Client: What is the target, and where is the site?

Consultant: It is a Maricaulis protein of the BLUF family, sensors of blue light using FAD. The site spans exposed strands and a neighbouring helix.

Client: Here is the target: MLLCQFAFYSRRTWTAADKAEDERYLRDILDAGLRNNPAHGLTGVLLVDGPHFVQVLEGRRSPLYRTLKRIENNPHHGDLVLTGYSEVSERMFGDWSVFVRTPPDGLAGTPWIPNPQLATHGQLVDIARRVSTLTTGVTQILPSEPARREG

And the starting minibinder: MSKFEKKFKKALKKAENSGVDDNELYFAGTGKQLLEVLDVLKKNKSPVAKKLYSRLINQLKGI

Structure prediction before any mutation:
């Protein structure tokens, strides 16, 4: 029926001193989000870029609101800002995907999301759409294979 | 083991042989694929796997 799209950003505010605790927490959050979004008919994208998280979610209004409230109540990040929502005629994303920048140690790359608090709703959605067109698959987190001539 | 996990393990072995030199690496995939990648990297003792695991974990803290 009614298909909605939400965009929001937040920033990481919690760090555990114990590395094992960090990993367990991270896995718990990923498991909860990654299992629940598809199960409730939600599609979209999560962008992770330095201290910033940006998410665009699509689906029916009620599951979307419940998911936003769950994210907002998470004590391990804060400053969550819903930039807005729109009613849409079709999904922009085919599933729920995650994009994580992994710059080298000590080097800063070009951020996908330089300053989310200055972005309009439309700008955040556009950033998510552009990043979501990045190549998916196993080669994105590994070095490129040597160039090959097309036969 | 999923088809994606098998492909990732194969690609990781190739990277271990040739080294990692890309400053603009990123993860892109489904949430299930992300969990599979983290599991594979955590269990692999190679320098490449340890480097990629550390980068991913550092970026994902506090989500």
């Amino acid at each position: 029926m009614l298909l909605c799209q939400f965009a929001f950003y937040s920033r990481r505010t919690w760090t555990a001193a114990d590395k094992a605790e960090d990993e367990r927490y991270l896995r718990d959050i990923l498991d909860a989000g990654l299992r629940n979004n598809p199960a409730h008919g939600l599609t979209g994208v999560l962008l992770v870029d330095g201290p910033h998280f940006v998410q665009v979610l699509e689906g029916r209004r009620s599951p979307l609101y419940r998911t936003l409230k769950r994210i907002e109540n998470n004590p391990h990040h804060g400053d969550l800002v819903l930039t807005g929502y729109s009613e849409v005629s079709e999904r922009m994303f085919g599933d729920w995907s995650v994009f994580v920048r992994t710059p080298p140690d000590g080097l800063a790359g070009t951020p996908w999301i330089p300053n989310p608090q200055l972005a309009t709703h439309g700008q955040l959605v556009d950033i998510a759409r552009r990043v979501s067109t990045l190549t998916t698959g196993v080669t994105q987190i590994l070095p490129s294979e040597p160039a090959r001539r097309e036969g | 083991m999923s088809k994606f996990e098998k492909k990732f393990k194969k690609a990781l072995k190739k990277a271990e042989n040739s080294g990692v030199d890309d400053n603009e690496l990123y993860f892109a995939g489904t949430g299930k694929q992300l969990l599979e990648v983290l599991d594979v990297l955590k269990k692999n003792k190679s320098p490449v796997a340890k480097k990629l695991y550390s980068r991913l974990i550092n970026q994902l803290k506090g989500i």

Consultant: All structures and binding outcomes here are predicted, not measured. Swapped residues are the binder's; the partners they touch are the target's.

Client: Gly31, in helix 2, only grazes Leu34, Trp96 and Val98. True or false: glycine 31 to isoleucine changes binding very little.

Consultant: False; predicted binding improves greatly, making this the current lead. Ile31 rests against Leu30, Gly33, Leu34 and Trp96, probably filling a hydrophobic space that glycine leaves empty.

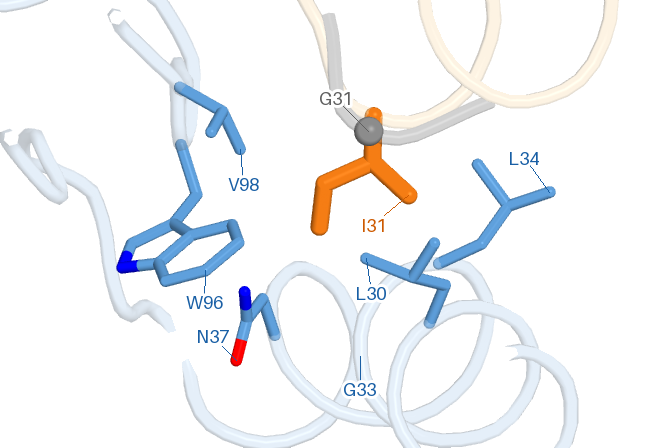
Glycine 31 to isoleucine near target Leu30, Leu34 and Trp96, with the old side chain gray, the new orange and the target blue. In every panel, a dashed line is a polar contact in that particular model; the discussion ignores those that don't recur across predictions.

Client: Phe4, in helix 1, lies against Gly137 and Leu142. How does binding shift, if at all, with phenylalanine 4 to leucine?

Consultant: It is predicted to fall sharply, with no reliable placement on the target. Leucine may be too small to replace the ring's broad contact.

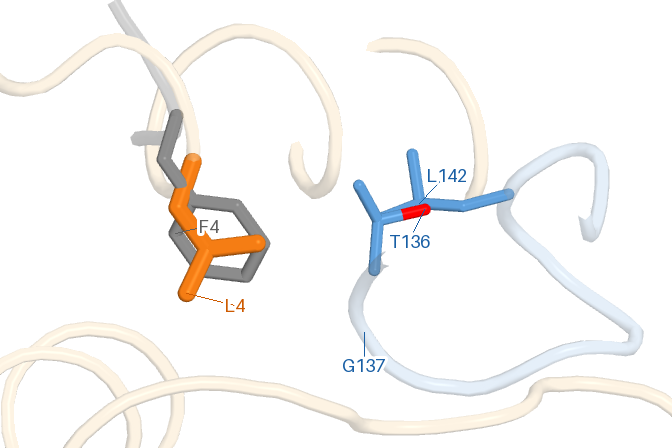
Phenylalanine 4 to leucine, overlaid on the lead's pose near target Gly137 and Leu142.

Client: Leu12, in helix 1, brushes Ile141, and Thr30, on the strand, contacts Asp95. Is leucine 12 to isoleucine with threonine 30 to phenylalanine an improvement or a regression?

Consultant: A large predicted regression, leaving the docking uncertain. Isoleucine suits helices less well, and phenylalanine is a poor partner for aspartate; either could be responsible.

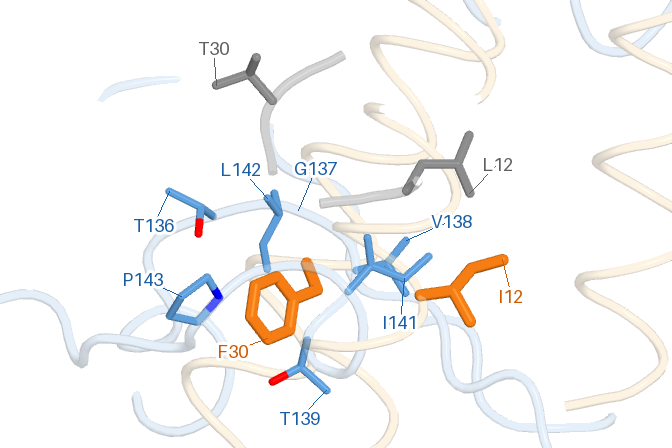
Leucine 12 to isoleucine and threonine 30 to phenylalanine, overlaid on the lead's pose near target Thr136 through Thr139 and Ile141.

Client: Ile57, in helix 3, leans on Glu23. Rate isoleucine 57 to asparagine: helps, hurts or neutral?

Consultant: It hurts badly in the prediction, and no dependable complex emerges. Asparagine may lose nonpolar contact with the glutamate's carbon stem and weaken the helix.

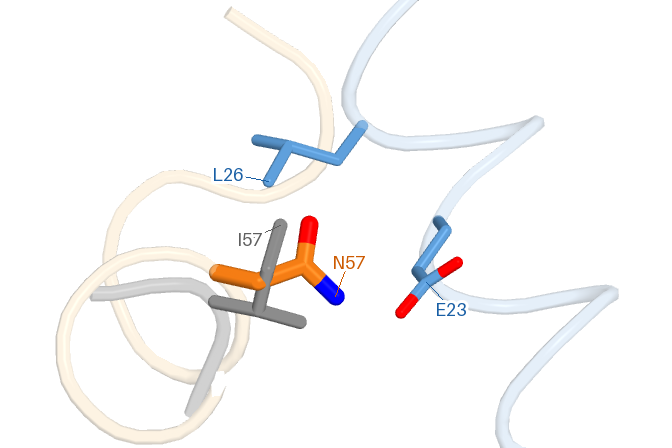
Isoleucine 57 to asparagine, overlaid on the lead's pose near target Glu23 and Leu26.

Client: Leu35, in helix 2, touches Leu30; Arg55, in helix 3, hydrogen-bonds to Thr102's backbone. True or false: leucine 35 to methionine with arginine 55 to glutamate makes little difference.

Consultant: False; predicted binding deteriorates greatly, and the arrangement is uncertain. Glutamate cannot donate arginine's hydrogen bond, though the more flexible methionine may contribute too.

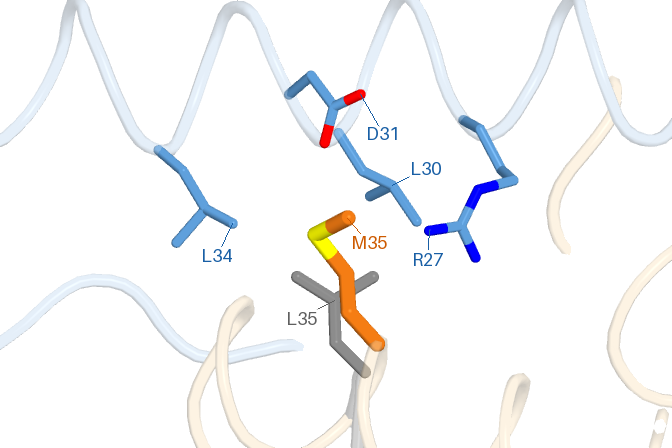
Leucine 35 to methionine near target Arg27, Leu30 and Leu34.

Client: Phe8, in helix 1, covers Val138, Ile141 and Leu142; Lys32, in helix 2, skims Leu34. How does binding shift with phenylalanine 8 to leucine plus lysine 32 to tyrosine?

Consultant: Steeply downward, as modelled, without a trustworthy fit. Shrinking the ring on that hydrophobic patch is a plausible cause, but tyrosine's part is unknown.

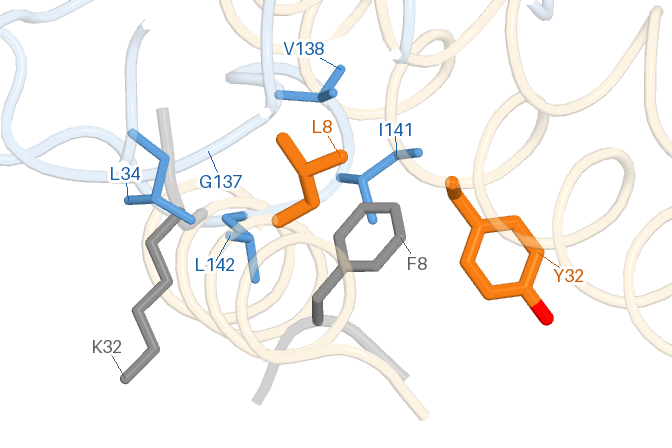
Phenylalanine 8 to leucine and lysine 32 to tyrosine, overlaid on the lead's pose near target Leu34, Val138 and Ile141.

Client: Gln59, in helix 3, touches Val100 and Thr102 and hydrogen-bonds to Arg12 and Gly50. Is glutamine 59 to methionine an improvement or a regression?

Consultant: A large predicted regression, with no secure docking. Methionine lacks the amide that bonds to Gly50's backbone, which probably matters.

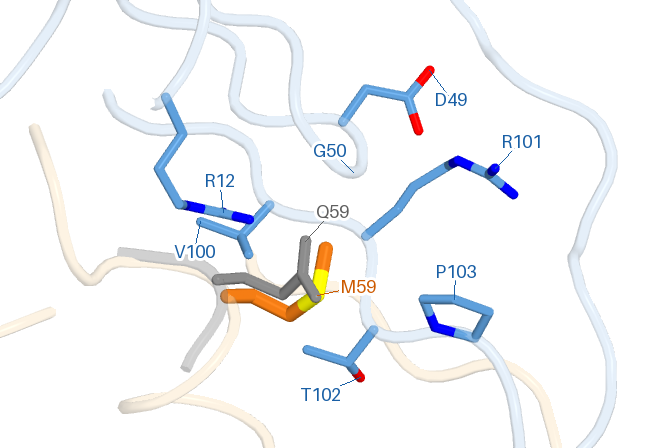
Glutamine 59 to methionine near target Arg12, Gly50 and Val100.

Client: Lys42, in helix 2, forms a salt bridge with Glu23, which Tyr53 in helix 3 also touches. Rate lysine 42 to isoleucine with tyrosine 53 to leucine.

Consultant: The pair is expected to hurt greatly, and its placement is unresolved. Together they remove polar partners for Glu23, perhaps leaving its charge unsatisfied.

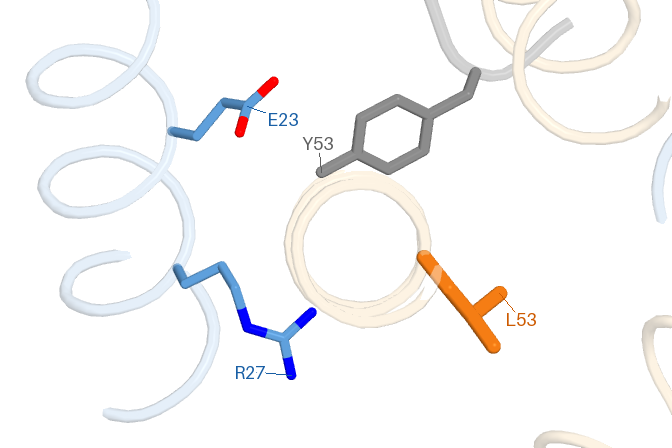
Tyrosine 53 to leucine, overlaid on the lead's pose near target Glu23 and Arg27.

Client: Phe27, on the strand, sits against Val98 and pairs backbones with Val100. True or false: phenylalanine 27 to leucine hardly changes binding.

Consultant: False; computed binding deteriorates sharply, with no convincing complex. Leucine has the same backbone groups, so the ring presumably supplies packing that supports the strand.

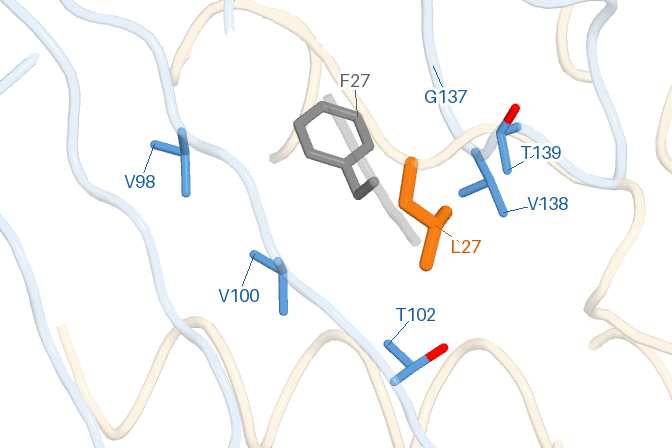
Phenylalanine 27 to leucine, overlaid on the lead's pose near target Val98 and Val100.

Client: Phe8 and helix 3's Leu52 both touch Ile141. How does binding shift with phenylalanine 8 to histidine plus leucine 52 to asparagine?

Consultant: Far downward in the prediction, with the docking in doubt. Both put polar groups by a hydrophobic patch, a likely mismatch, though their effects cannot be separated.

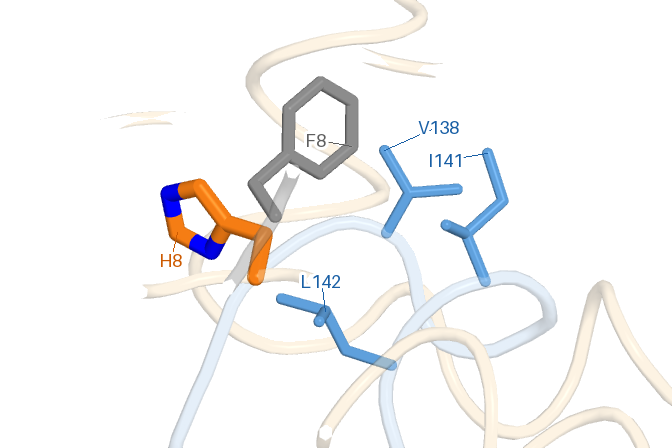
Phenylalanine 8 to histidine, overlaid on the lead's pose near target Val138, Ile141 and Leu142.

Client: Back to Leu35, against Leu30, and Arg55, bonded to Thr102. Is leucine 35 to phenylalanine with arginine 55 to lysine an improvement or a regression?

Consultant: A large predicted regression, again without reliable placement. Keeping the positive charge does not suffice here. Arginine's reach may matter, or phenylalanine may crowd Leu30.

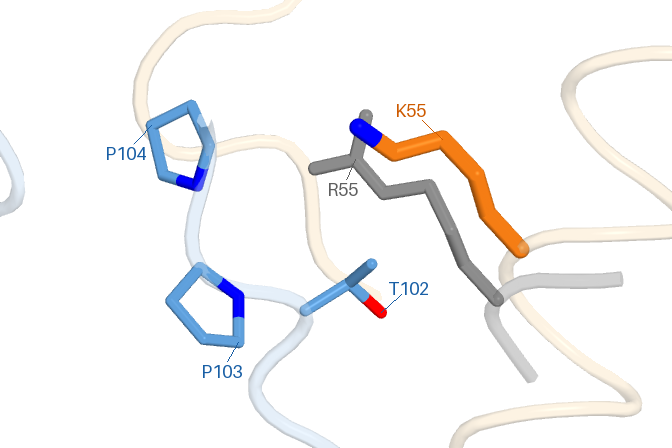
Arginine 55 to lysine near target Thr102, Pro103 and Pro104.

Client: Tyr26, on the strand, contacts Trp112 and Leu134 and pairs backbones with Thr139. Rate tyrosine 26 to isoleucine.

Consultant: It helps greatly, by prediction, and becomes the current lead. Ile26 pairs with Gln140 instead, while binder Phe4 and Phe8 gain Thr139, and binder Val20 gains Pro143. The smaller, strand-favoring side chain may let that target segment settle better.

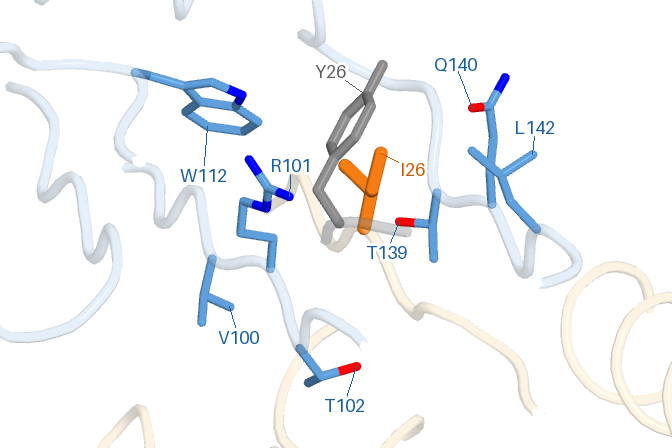
Tyrosine 26 to isoleucine near target Trp112, Thr139 and Gln140.

Client: Leu60, in helix 3, meets Leu26 and Val100. True or false: leucine 60 to alanine changes binding very little.

Consultant: False; predicted binding deteriorates. Ala60 keeps Leu26 but loses Val100, probably leaving a gap between the target's helix and sheet.

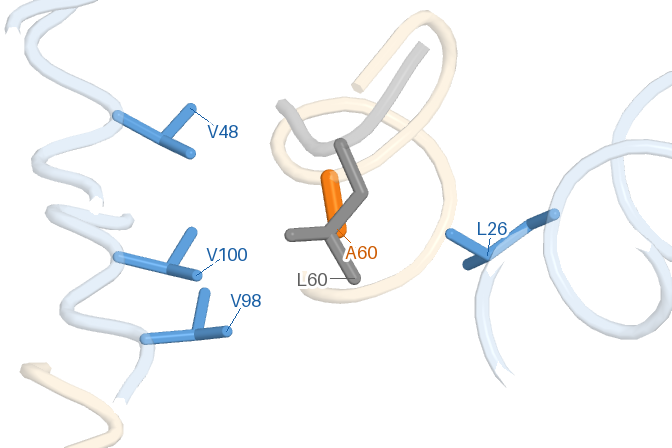
Leucine 60 to alanine near target Leu26 and Val100.

Client: Leu12 now rests on Ile141. How does binding shift with leucine 12 to alanine?

Consultant: It is predicted to drop sharply. Ala12 makes no lasting target contact, and binder Phe8 and Asn23 also lose Ile141. Leucine seems to hold that cluster together.

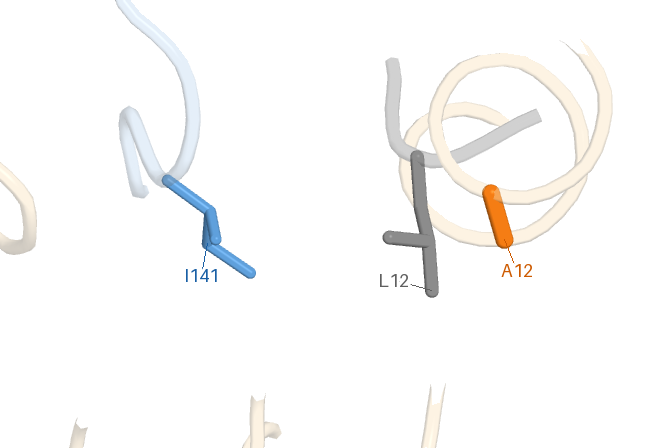
Leucine 12 to alanine near target Ile141.

Client: Leu38, in helix 2, grazes Arg27 and Leu30; the backbone of loop residue Gly62 bonds to Asn74. Is leucine 38 to glutamate with glycine 62 to threonine an improvement or a regression?

Consultant: A large predicted regression, with no dependable fit. Glutamate may bury a charge, or threonine may restrict a turn that needs glycine.

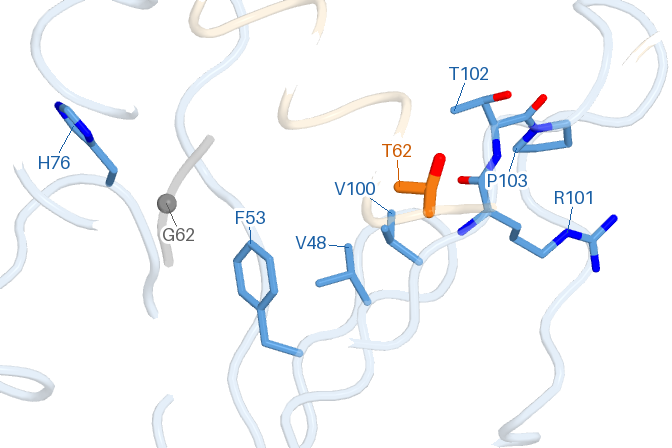
Glycine 62 to threonine, overlaid on the lead's pose near target Phe53 and His76.

Client: Ile26 pairs with Gln140; Arg55 now touches Thr102 and Pro104 and forms a salt bridge with Asp105. Rate isoleucine 26 to glutamine with arginine 55 to threonine.

Consultant: Together they hurt predicted binding greatly. Gln26 keeps the pairing and touches Arg101, while Thr55 retains only Thr102. The lost salt bridge is a suspect, as is glutamine's weaker strand preference.

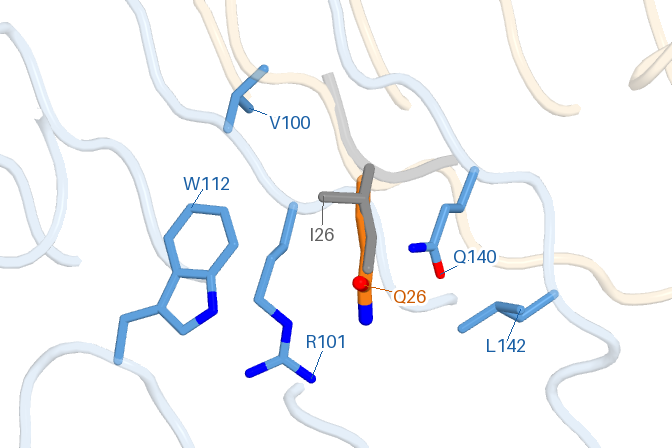
Isoleucine 26 to glutamine near target Arg101 and Gln140.

Client: Thr30 now just brushes Asp95 and Trp96, and Ser54, in helix 3, scarcely reaches Lys19. True or false: threonine 30 to asparagine with serine 54 to aspartate changes little.

Consultant: False; predicted binding improves, and this mutant becomes the current lead. Asn30 hydrogen-bonds to Asp95, and Asp54 forms a salt bridge with Lys19. Both complement charged partners, so either or both may explain the gain.

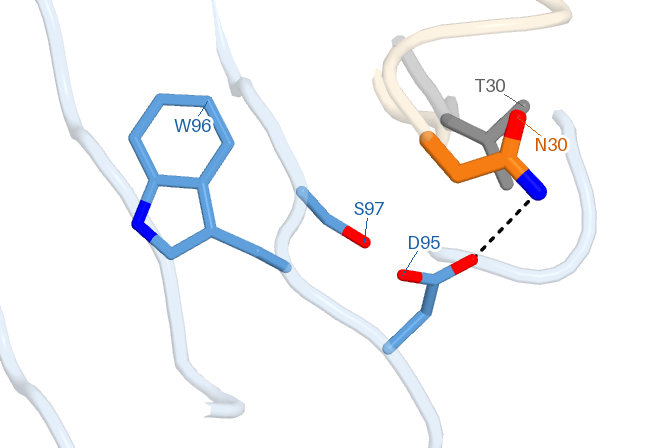
Threonine 30 to asparagine near target Asp95, Trp96 and Ser97.

Client: Asn23, on the strand, touches Ile141. How does binding shift with asparagine 23 to histidine?

Consultant: Downward, as modelled. His23 keeps Ile141 and adds Leu142 and Pro143, but binder Phe4, Ala28 and Asn30 lose contacts. The local contacts don't explain the decline; the ring may disturb the wider fit.

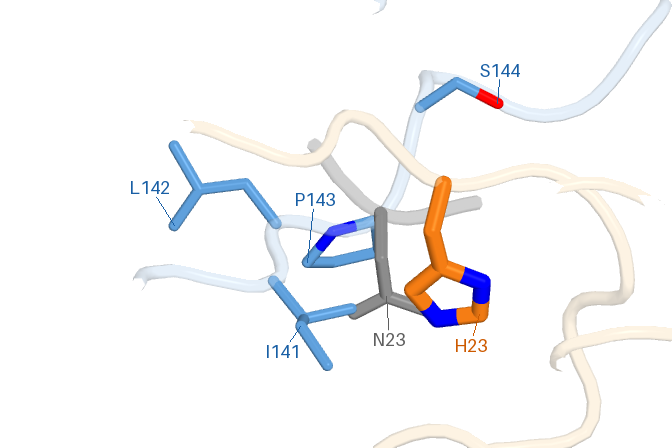
Asparagine 23 to histidine near target Ile141, Leu142 and Pro143.

Client: Gln59 still bonds to Arg12 and Gly50 and touches Val100. Is glutamine 59 to lysine an improvement or a regression?

Consultant: A predicted regression. Lys59 trades Gly50's backbone for Asp49's and adds Val48, but brings positive charge near Arg12. Repulsion may contribute, and like methionine it lacks glutamine's amide.

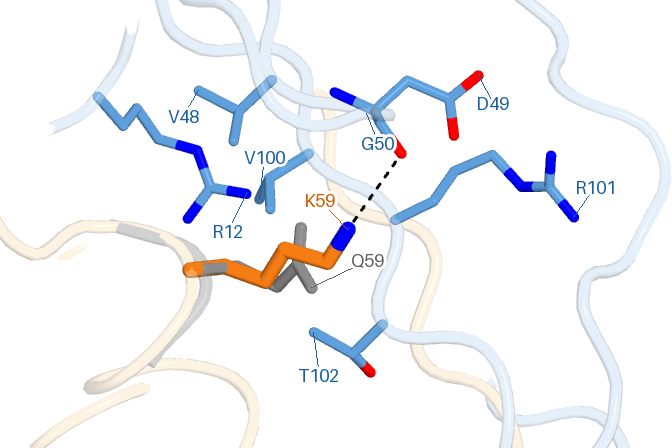
Glutamine 59 to lysine near target Arg12, Asp49 and Gly50.

Client: Which design comes out best overall?

Consultant: The one carrying Ile26, Asn30, Ile31 and Asp54, confidently placed and predicted to bind far better than the start: MSKFEKKFKKALKKAENSGVDDNELIFAGNIKQLLEVLDVLKKNKSPVAKKLYDRLINQLKGI

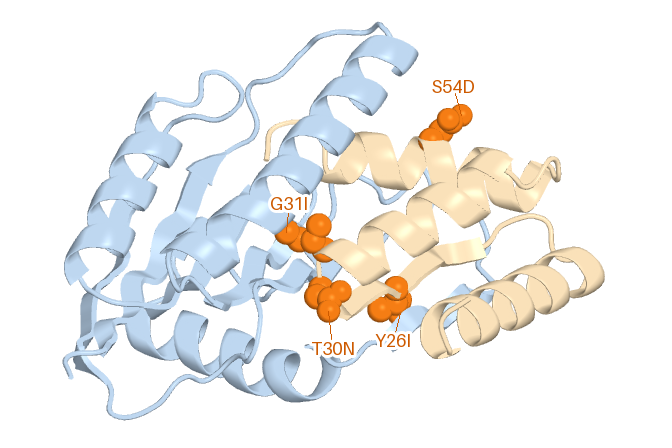
The final complex, target pale blue and binder pale orange, with side chains changed from the start as orange spheres.

Client: So what does this target want from a binder?

Consultant: The predictions favor a binder strand pairing with target Val98, Val100 and Thr102 on one side and Val138, Gln140 and Leu142 on the other, with isoleucine at binder position 26 and phenylalanine at 27.

Around it they favor substantial hydrophobic side chains: Ile31 against target Leu30 and Trp96, Leu60 against target Leu26 and Val100, Ile57 along target Glu23, and Phe4 and Leu12 on the target stretch from Gly137 to Ile141. Among polar positions, they favor Gln59 by target Gly50 and, as a pair, Asn30 and Asp54 facing target Asp95 and Lys19. Binder Phe8, Leu35, Lys42, Tyr53 and Arg55 look worth keeping, though each changes only alongside another swap.

They disfavor shrinking the hydrophobic anchors, histidine at binder position 23, and trading away Gln59's amide, even for a lysine that reaches new partners.